Student: The target is a nuclear transport factor 2 family protein from Streptomycetaceae. The binder is a 63-residue minibinder.
Target sequence: MPPPGSGPAADPLIQQALDQASTRDLPADEEQRLLDLGRTAWLGETAGYSQVRIQAATARRDNTPAVDPHAQHPLRAVVRLVWAGADPAGTFLDGRTATVTFAQNGDRSWTRIS
Starting binder: SSRERALRAVFRALRAYAEQNGISFDNFYFVRPDGSSSAREERRLLREKILRILDELFPDADD

Modelled complex:
């Protein structure tokens, strides 16, 4: 049984905190697509973990300034995740964090870039 | 800062939910498996966890 304050009951509050930490700036359908992609990409990184669960996530534009402000850059997005899992040593923690970034292709699909 | 705004919004929403449902804000979270609860300590731990999460996910908070 997880410690108090770390169970699934906190997930909606964590999600609210993520939602309020930045302003939605993507069309709703693109936001949902990126959330799905980010969850899938991150779950692929957790191969040594068990009991893995995504607790909360947001998808937002990545407006990091370009090195060359005159260059045309593809639209980028960042998916921020909060997740839970037991590491290979068996230590279960929730509130773990992850960030996955994407660039939009010319056909409007998204490719992970970090 | 955006972290402070996010945290205030979380606890405002939690307080509103508790008031709407006739639940004590201090007892909103959970009952421990042994039936005990310390809503103040659980709120403090949740606040600290949320602040750490926001700090890790939004390290450059130039509001």
């Amino acid at each position: 049984m997880p410690p108090p304050g770390s169970g699934p009951a906190a997930d909606p509050l964590i999600q609210q905190a993520l939602d309020q930490a930045s302003t939605r700036d993507l069309p709703a359908d693109e936001e949902q697509r990126l959330l799905d992609l980010g969850r899938t990409a991150w779950l692929g990184e957790t191969a040594g973990y068990s009991q893995v669960r995504i607790q909360a996530a947001t998808a937002r534009r990545d407006n990091t300034p370009a090195v060359d402000p005159h260059a045309q850059h593809p639209l980028r997005a960042v998916v921020r995740l909060v997740w839970a899992g037991a590491d290979p040593a068996g230590t279960f923690l929730d509130g773990r964090t992850a960030t996955v970034t994407f660039a939009q292709n010319g056909d409007r699909s998204w490719t992970r870039i970090s | 800062s955006s972290r402070e705004r996010a945290l205030r919004a979380v606890f405002r929403a939690l307080r509103a939910y508790a008031e709407q449902n006739g639940i004590s804000f201090d007892n909103f979270y959970f009952v421990r498996p042994d039936g005990s609860s310390s809503a103040r300590e659980e709120r403090r731990l949740l606040r600290e966890k949320i602040l750490r999460i926001l700090d890790e996910l939004f390290p450059d908070a130039d509001d």

Tutor: Every effect discussed here rests on how a structure prediction model scores the interface; poses and outcomes alike are computed, not measured.

Student: Trial 1 is A6Y + A13N + K49F: two mutations in the binder's helix 1, one in helix 2. How does it look for binding?

Tutor: Unremarkable: predicted binding is unchanged, and the start remains the best design so far. Binder Lys49 forms a salt bridge with target Asp94. Phe49 gives that up but lies against target Gly5, Ile14, Asp94 and Gly95. Tyr6 adds a side-chain hydrogen bond to the backbone of target Gln16 and Ala17, while Asn13 touches nothing steadily. Perhaps the new nonpolar contact makes up for the lost charge pairing.

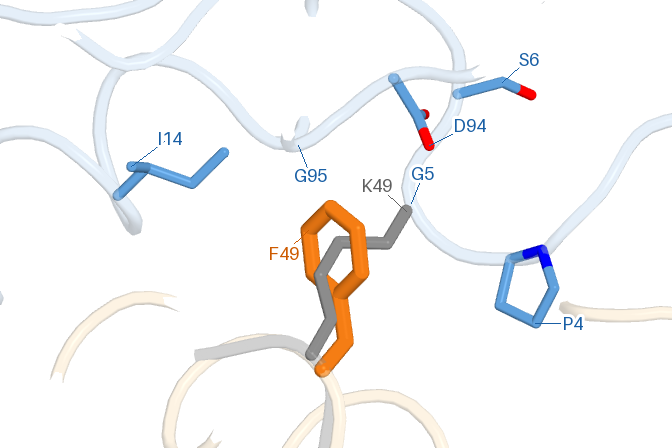
K49F, with target Gly5, Ile14, Asp94 and Gly95 among the blue residues; the old side chain is gray and the new one orange. Dashes in these pictures mark polar contacts in a single prediction; the discussion ignores those that don't recur across predictions.

Student: Trial 2 is F30N + L46D + L54F, one loop residue and two in helix 2. Any binding benefit?

Tutor: None; it's a predicted liability, so the start stays in place. Binder Phe30 rests on target Pro4 and Gly5, and Asn30 loses both. Asp46 makes only marginal contact with target Gly5. Phe54 actually gains, reaching target Leu18 and Ala21 as well as Ala17. The pose also moves. Placing polar Asn and charged Asp near a greasy surface may be the cost, but the three mutations can't be separated.

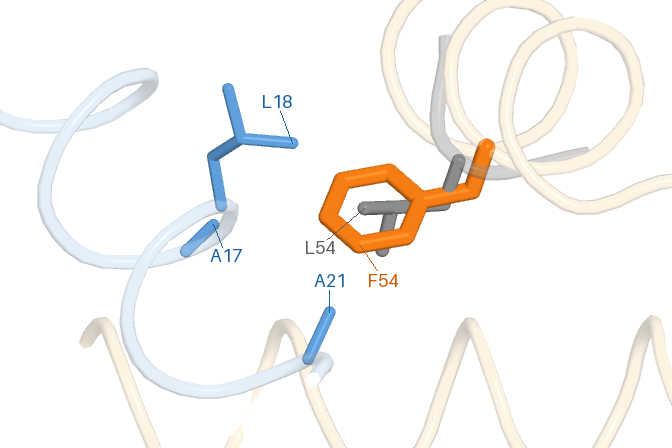
L54F beside target Ala17, Leu18 and Ala21.

Student: Trial 3 is I53V + L57F, both in helix 2. Which bin: stronger, weaker or no change?

Tutor: No change, as predicted; the start is still the best design so far. Val53 keeps target Val82 and Thr97 but drops Ile14 and Gly95. Leu57 packs against target Leu18, Arg80 and Thr97, and its backbone hydrogen-bonds to Arg80. Phe57 keeps that packing and adds Leu81 and Val82, though the backbone bond is no longer seen. The larger ring may offset what the smaller Val gives up.

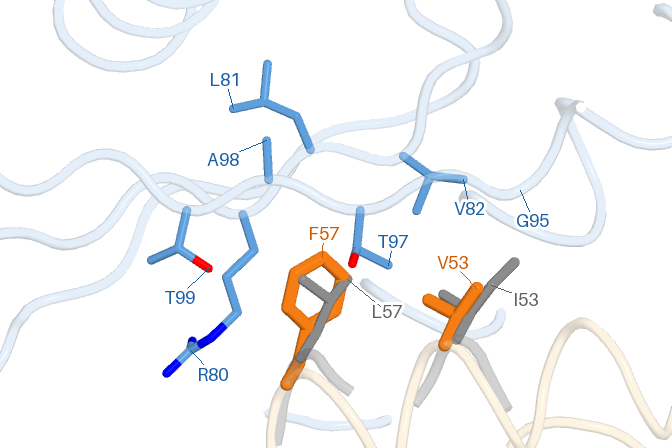
L57F and I53V, with target Arg80, Leu81, Val82, Gly95 and Thr97 among the residues drawn.

Student: Trial 4 is L54F + L57V, again in helix 2. How does this variant bind compared with the best so far?

Tutor: Much more weakly, by prediction, so nothing is carried forward. The model can't settle on a placement for the binder, which leaves no new contacts to read. In the starting design Leu54 covers target Ala17, and Leu57 covers Leu18, Arg80 and Thr97. Val is shorter than Leu and may fill the second spot poorly, but Phe54 changes at the same time.

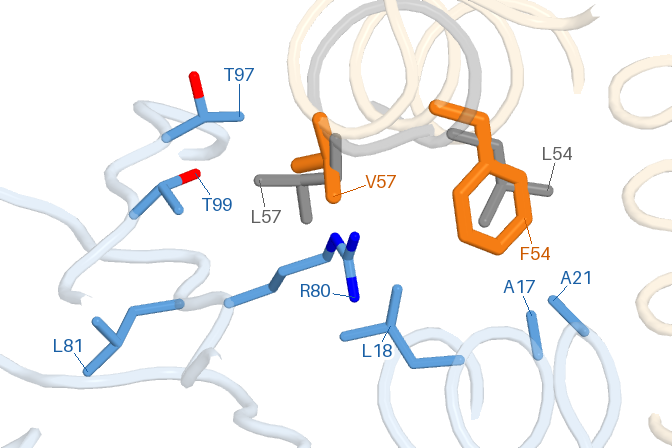
L57V and L54F, with target Ala17, Leu18, Arg80 and Thr97 among the residues drawn.

Student: Trial 5 is R52L + L57G. How does that pair look?

Tutor: Poor: predicted binding deteriorates sharply, and the start is kept. Here too, no dependable pose emerges. Binder Arg52 normally uses its side chain to hydrogen-bond to the backbone of target Gly95, which Leu cannot do. Gly57 has no side chain to cover target Leu18, Arg80 and Thr97. Either loss could matter, and the trial doesn't say which dominates.

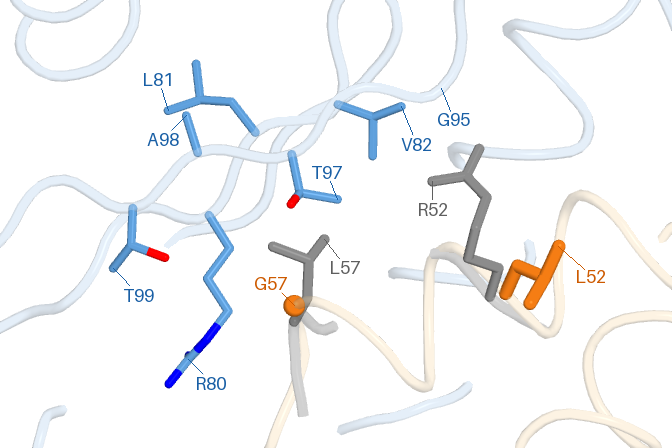
L57G and R52L, with target Arg80, Leu81, Val82, Gly95 and Thr97 among the residues drawn.

Student: Trial 6 is F30W + E42P + L57H: a loop residue and two in helix 2. Any benefit from it?

Tutor: No benefit and no harm is predicted; the start remains the reference. Trp30 still packs on target Gly5 but not Pro4. Position 42 touches nothing steadily before or after. His57 keeps the backbone hydrogen bond to target Arg80 and the packing on Arg80 and Thr97. It loses Leu18, while its side chain hydrogen-bonds to the backbone of Leu81. That new polar contact may compensate for the lost greasy one.

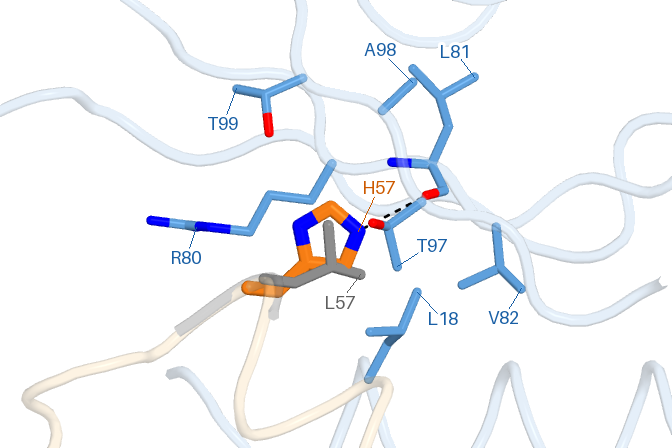
L57H, with target Leu18, Arg80, Leu81 and Thr97 among the residues drawn.

Student: Trial 7 is S2R + K49R, at the start of helix 1 and in helix 2. Stronger, weaker or the same?

Tutor: The same, by prediction, and the start holds its place. Arg49 keeps the salt bridge to target Asp94, as expected when one positive side chain replaces another. Arg2 newly reaches target Ala21, packing on it and hydrogen-bonding to its backbone, where Ser2 made no steady contact. That extra contact brings no visible gain.

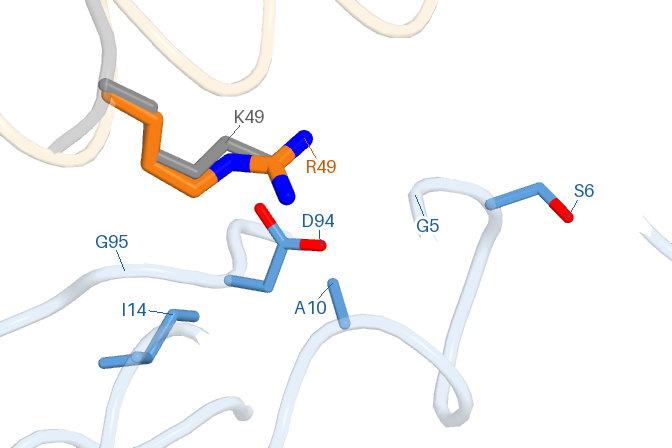
K49R, with target Gly5, Ile14, Asp94 and Gly95 among the residues drawn.

Student: Trial 8 is K49I + L54R, both in helix 2. How does it compare?

Tutor: It is predicted to bind far more weakly, so the start stays. The binder's placement is too uncertain to give contacts. Ile49 cannot form the salt bridge to target Asp94, and Arg54 puts a charge where Leu54 meets the small nonpolar Ala17. The charge at 54 is a plausible problem, but the pair is only tested together.

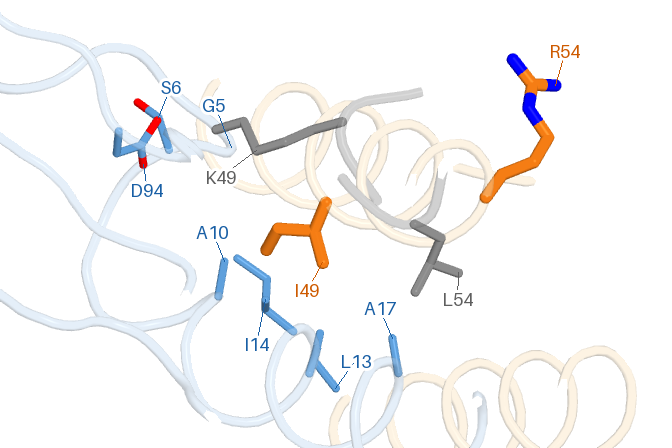
K49I and L54R, laid onto the earlier design's pose, with target Ile14, Ala17 and Asp94 among the residues drawn.

Student: Trial 9 is I23M + V31I + E48R: two loop residues and one in helix 2. How does it look?

Tutor: Unremarkable, with predicted binding level with the start, which is retained. None of the three positions steadily touches the target, before or after. Elsewhere, binder Tyr29 gains target Gly5 and Leu57 loses Leu18. Mutations this far from the contacts may simply have little to act on.

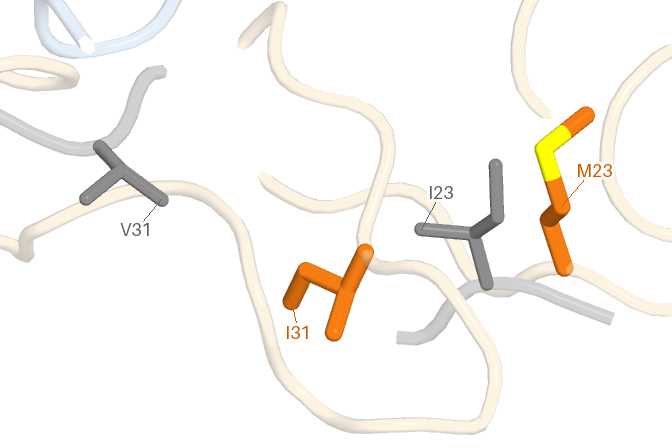
I23M and V31I, with no target residue close enough to be drawn.

Student: Trial 10 is R32K + L57R, in a loop and in helix 2. Does it bring any benefit?

Tutor: None; the prediction makes it a serious liability, and the start is kept. Once more there is no trustworthy pose. Binder Arg32 has no steady contact to lose, whereas Leu57 sits on target Leu18, Arg80 and Thr97. Arg57 would bring a positive charge close to target Arg80, also positive, so repulsion is a reasonable suspicion.

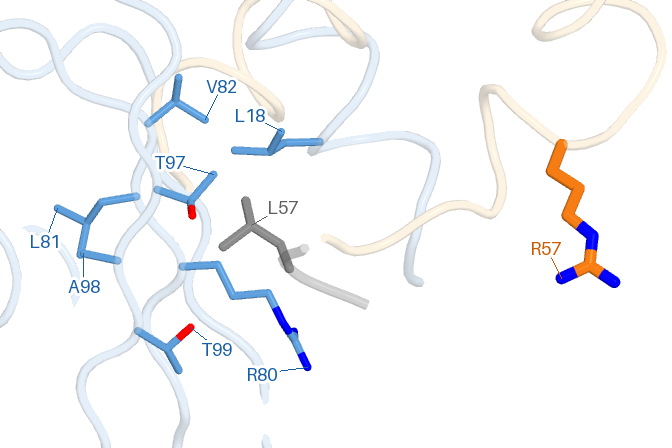
L57R, laid onto the earlier design's pose, with target Leu18, Arg80, Leu81 and Thr97 among the residues drawn.

Student: Trial 11 is A13P + L14P + E56D: two in helix 1, one in helix 2. Which bin?

Tutor: No change is predicted, and the start remains the best design so far. Asp56 keeps both the hydrogen bond to target Thr97 and the packing on it, as Glu56 does; the two share the same acidic group. Pro14 loses Leu14's packing on target Leu13, and Pro13 has no steady contact. Leu14's contact therefore seems dispensable in this setting.

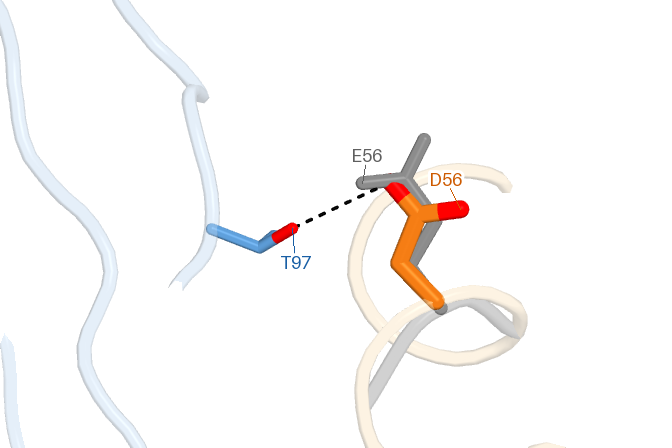
E56D beside target Thr97.

Student: Trial 12 is S24R + I50L, in a loop and in helix 2. How does this variant bind?

Tutor: More tightly than the start, by prediction, so both mutations are carried forward. Ile50 only grazes target Leu13, Ile14 and Ala17, while Leu50 packs firmly on Leu13 and Ile14. Arg24 touches nothing steadily. The pose shifts too: binder Ala9 now meets target Ala21, and Arg12 meets Gln20. Leu is the same size as Ile but differently branched, which may suit this patch better, though the two mutations are never separated.

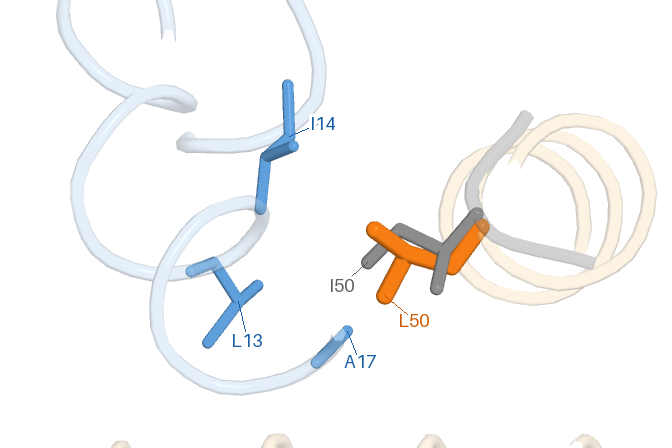
I50L beside target Leu13, Ile14 and Ala17.

Student: Trial 13 builds on that with A13H + L46N, in helix 1 and helix 2. How does it look?

Tutor: Poor: predicted binding drops steeply, so the S24R + I50L design stays the best so far. Ala13 packs on target Gln16 and Ala17; His13 keeps only Gln16. Leu46 packs on target Pro4 and Leu13; Asn46 has no steady contact. The pose moves, and binder Ala9, Arg12 and Tyr17 each lose a contact. A polar Asn is a likely misfit against Pro and Leu, but His13 may contribute.

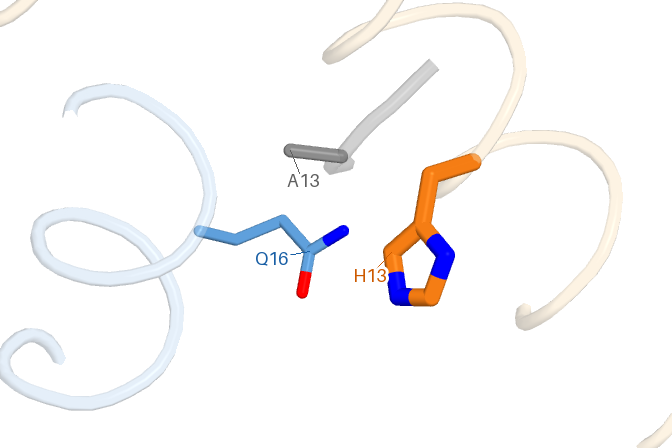
A13H beside target Gln16, with the old binder laid onto the new pose.

Student: Trial 14 is A13H + F58L, the second in the loop after helix 2. Any benefit?

Tutor: None; it's a predicted liability, and neither mutation is kept. Phe58 packs on target Ala21, Ser22 and Arg80, while Leu58 keeps Ala21 and Arg80 but loses Ser22. His13 only skims target Leu13 and Gln16. The same three contacts from Ala9, Arg12 and Tyr17 disappear as in trial 13. Leu's smaller, non-aromatic side chain may cover less, yet His13 is a shared suspect.

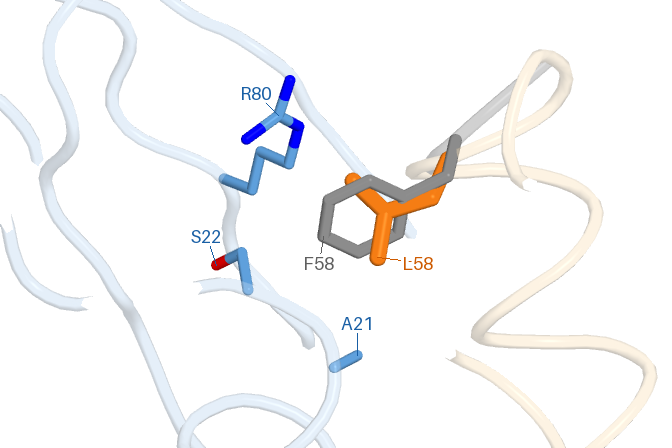
F58L beside target Ala21, Ser22 and Arg80.

Student: Trial 15 is R43V + D55L, both in helix 2. Stronger, weaker or no change?

Tutor: Stronger, according to the prediction, so both join S24R + I50L in the best design so far. Neither position steadily touches the target, before or after, and no other contact changes. The contacts don't explain the gain.

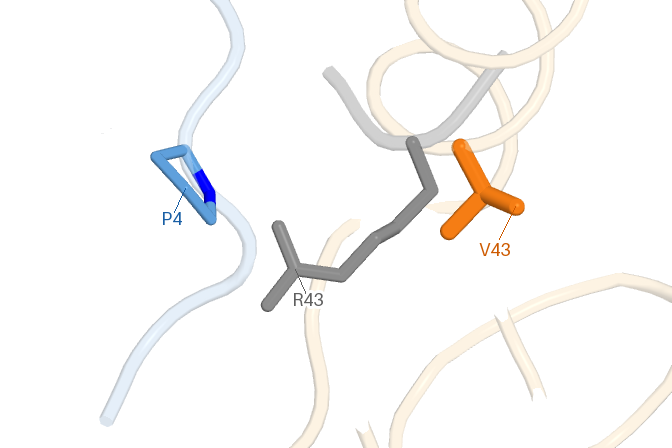
R43V, with target Pro4 drawn.

Student: Trial 16 is A9S + F58L, in helix 1 and the loop after helix 2. How does it compare?

Tutor: It is predicted to bind more weakly, so the best design so far is unchanged. Ser9 keeps target Ala21 but loses Gln20. This time Leu58 has no steady contact at all, giving up Ala21, Ser22 and Arg80. New contacts appear elsewhere, including binder Asn21 on target Met1, without rescuing the result. Losing the large aromatic ring is again a plausible cause, with Ser9 not ruled out.

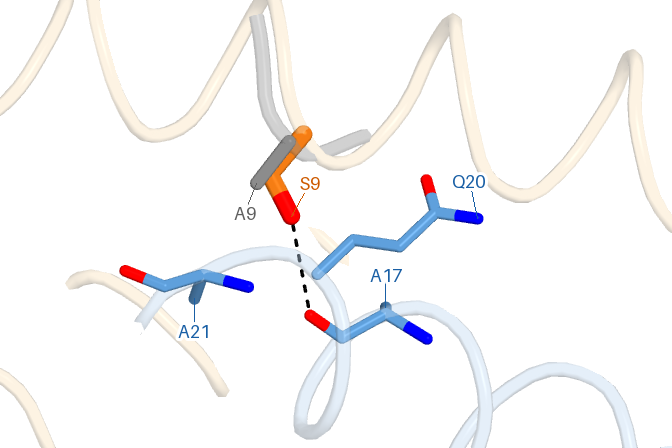
A9S beside target Ala17, Gln20 and Ala21.

Student: Trial 17 is Y17F + I23W + R32Y: one in helix 1, two in loops. How does it look for binding?

Tutor: Promising: predicted binding improves, and all three are carried forward. Phe17 keeps Tyr17's packing on target Pro4 and Leu13. Trp23 packs on target Met1, which Ile23 only brushes. Tyr32 also packs on Met1, and its side chain hydrogen-bonds to the Met1 backbone. Binder Arg12 gains hydrogen bonds to target Gln20. Large aromatic side chains probably suit the exposed, nonpolar Met1, but the three mutations share the credit.

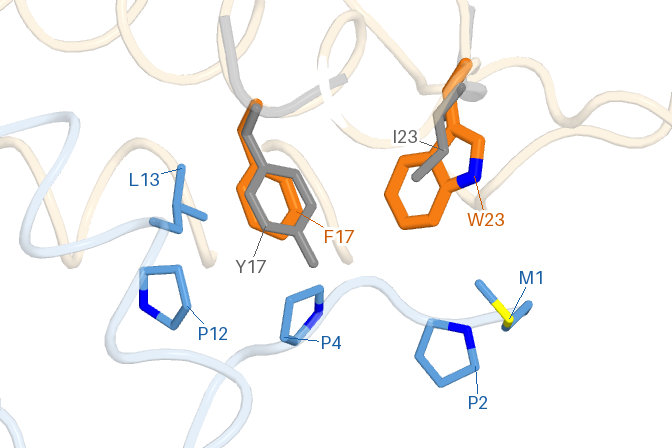
Y17F and I23W, with target Met1, Pro4 and Leu13 among the residues drawn.

Student: Trial 18 is S2R + F11Q, both in helix 1. Any benefit?

Tutor: No benefit, no harm, by prediction, so the trial 17 design stays ahead. Neither position steadily touches the target before or after; Arg2 doesn't regain the Ala21 contact it makes in trial 7. Binder Gln20 loses its hydrogen bond to target Gln16, apparently at little cost.

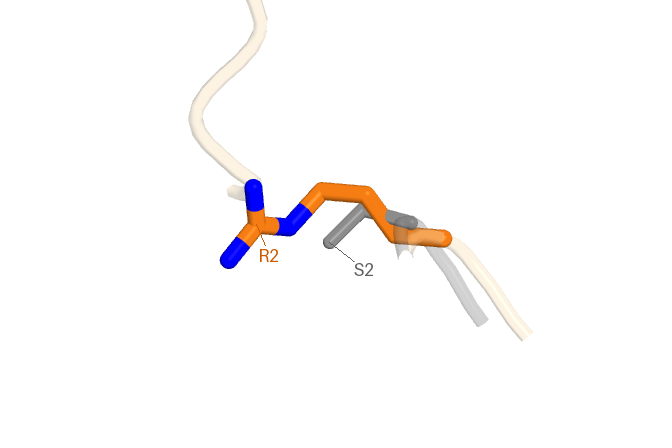
S2R, with no target residue close enough to be drawn.

Student: Which design is the best overall?

Tutor: The one from trial 17, carrying S24R + I50L + R43V + D55L + Y17F + I23W + R32Y. It is predicted to bind far better than the start.
Best design: SSRERALRAVFRALRAFAEQNGWRFDNFYFVYPDGSSSAREEVRLLREKLLRILLELFPDADD

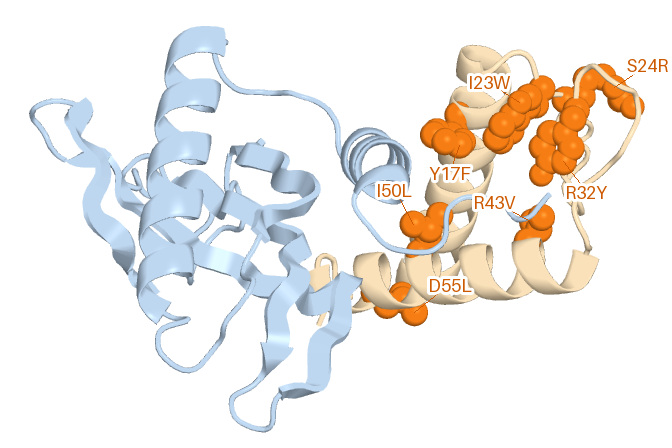
The whole complex, target pale blue and binder pale orange, with the side chains that differ from the start as orange spheres.

Student: So what does this target want from a binder?

Tutor: The predictions favor a greasy helix 2 with polar side chains at chosen points. Leu50 and Leu46 cover target Leu13, with Leu50 also on Ile14; Leu54 covers Ala17, Leu18 and Ala21. Polar or charged replacements at 46 and 54 appear only in losing combinations, so avoiding them is sensible but not proven.

Position 57, against target Arg80 and Thr97, tolerates Leu, Phe or His. Val, Gly and Arg there all come with severe predicted losses, each alongside another mutation. At 58, keep Phe: Leu loses in both its trials, though never alone.

Among the polar contacts, Glu or Asp at 56 serves target Thr97, and Arg52 reaches the Gly95 backbone. Lys or Arg at 49 pairs with Asp94, but Phe also holds up there, so that salt bridge looks useful, not essential.

In helix 1, small Ala9 and Ala13 fit beside target Gln16, Ala17, Gln20 and Ala21; His at 13 is best avoided, with some doubt. Near target Met1, aromatic residues at 23 and 32 look favorable as a set. And since R43V + D55L helps without touching the target, contacts alone don't tell the whole story.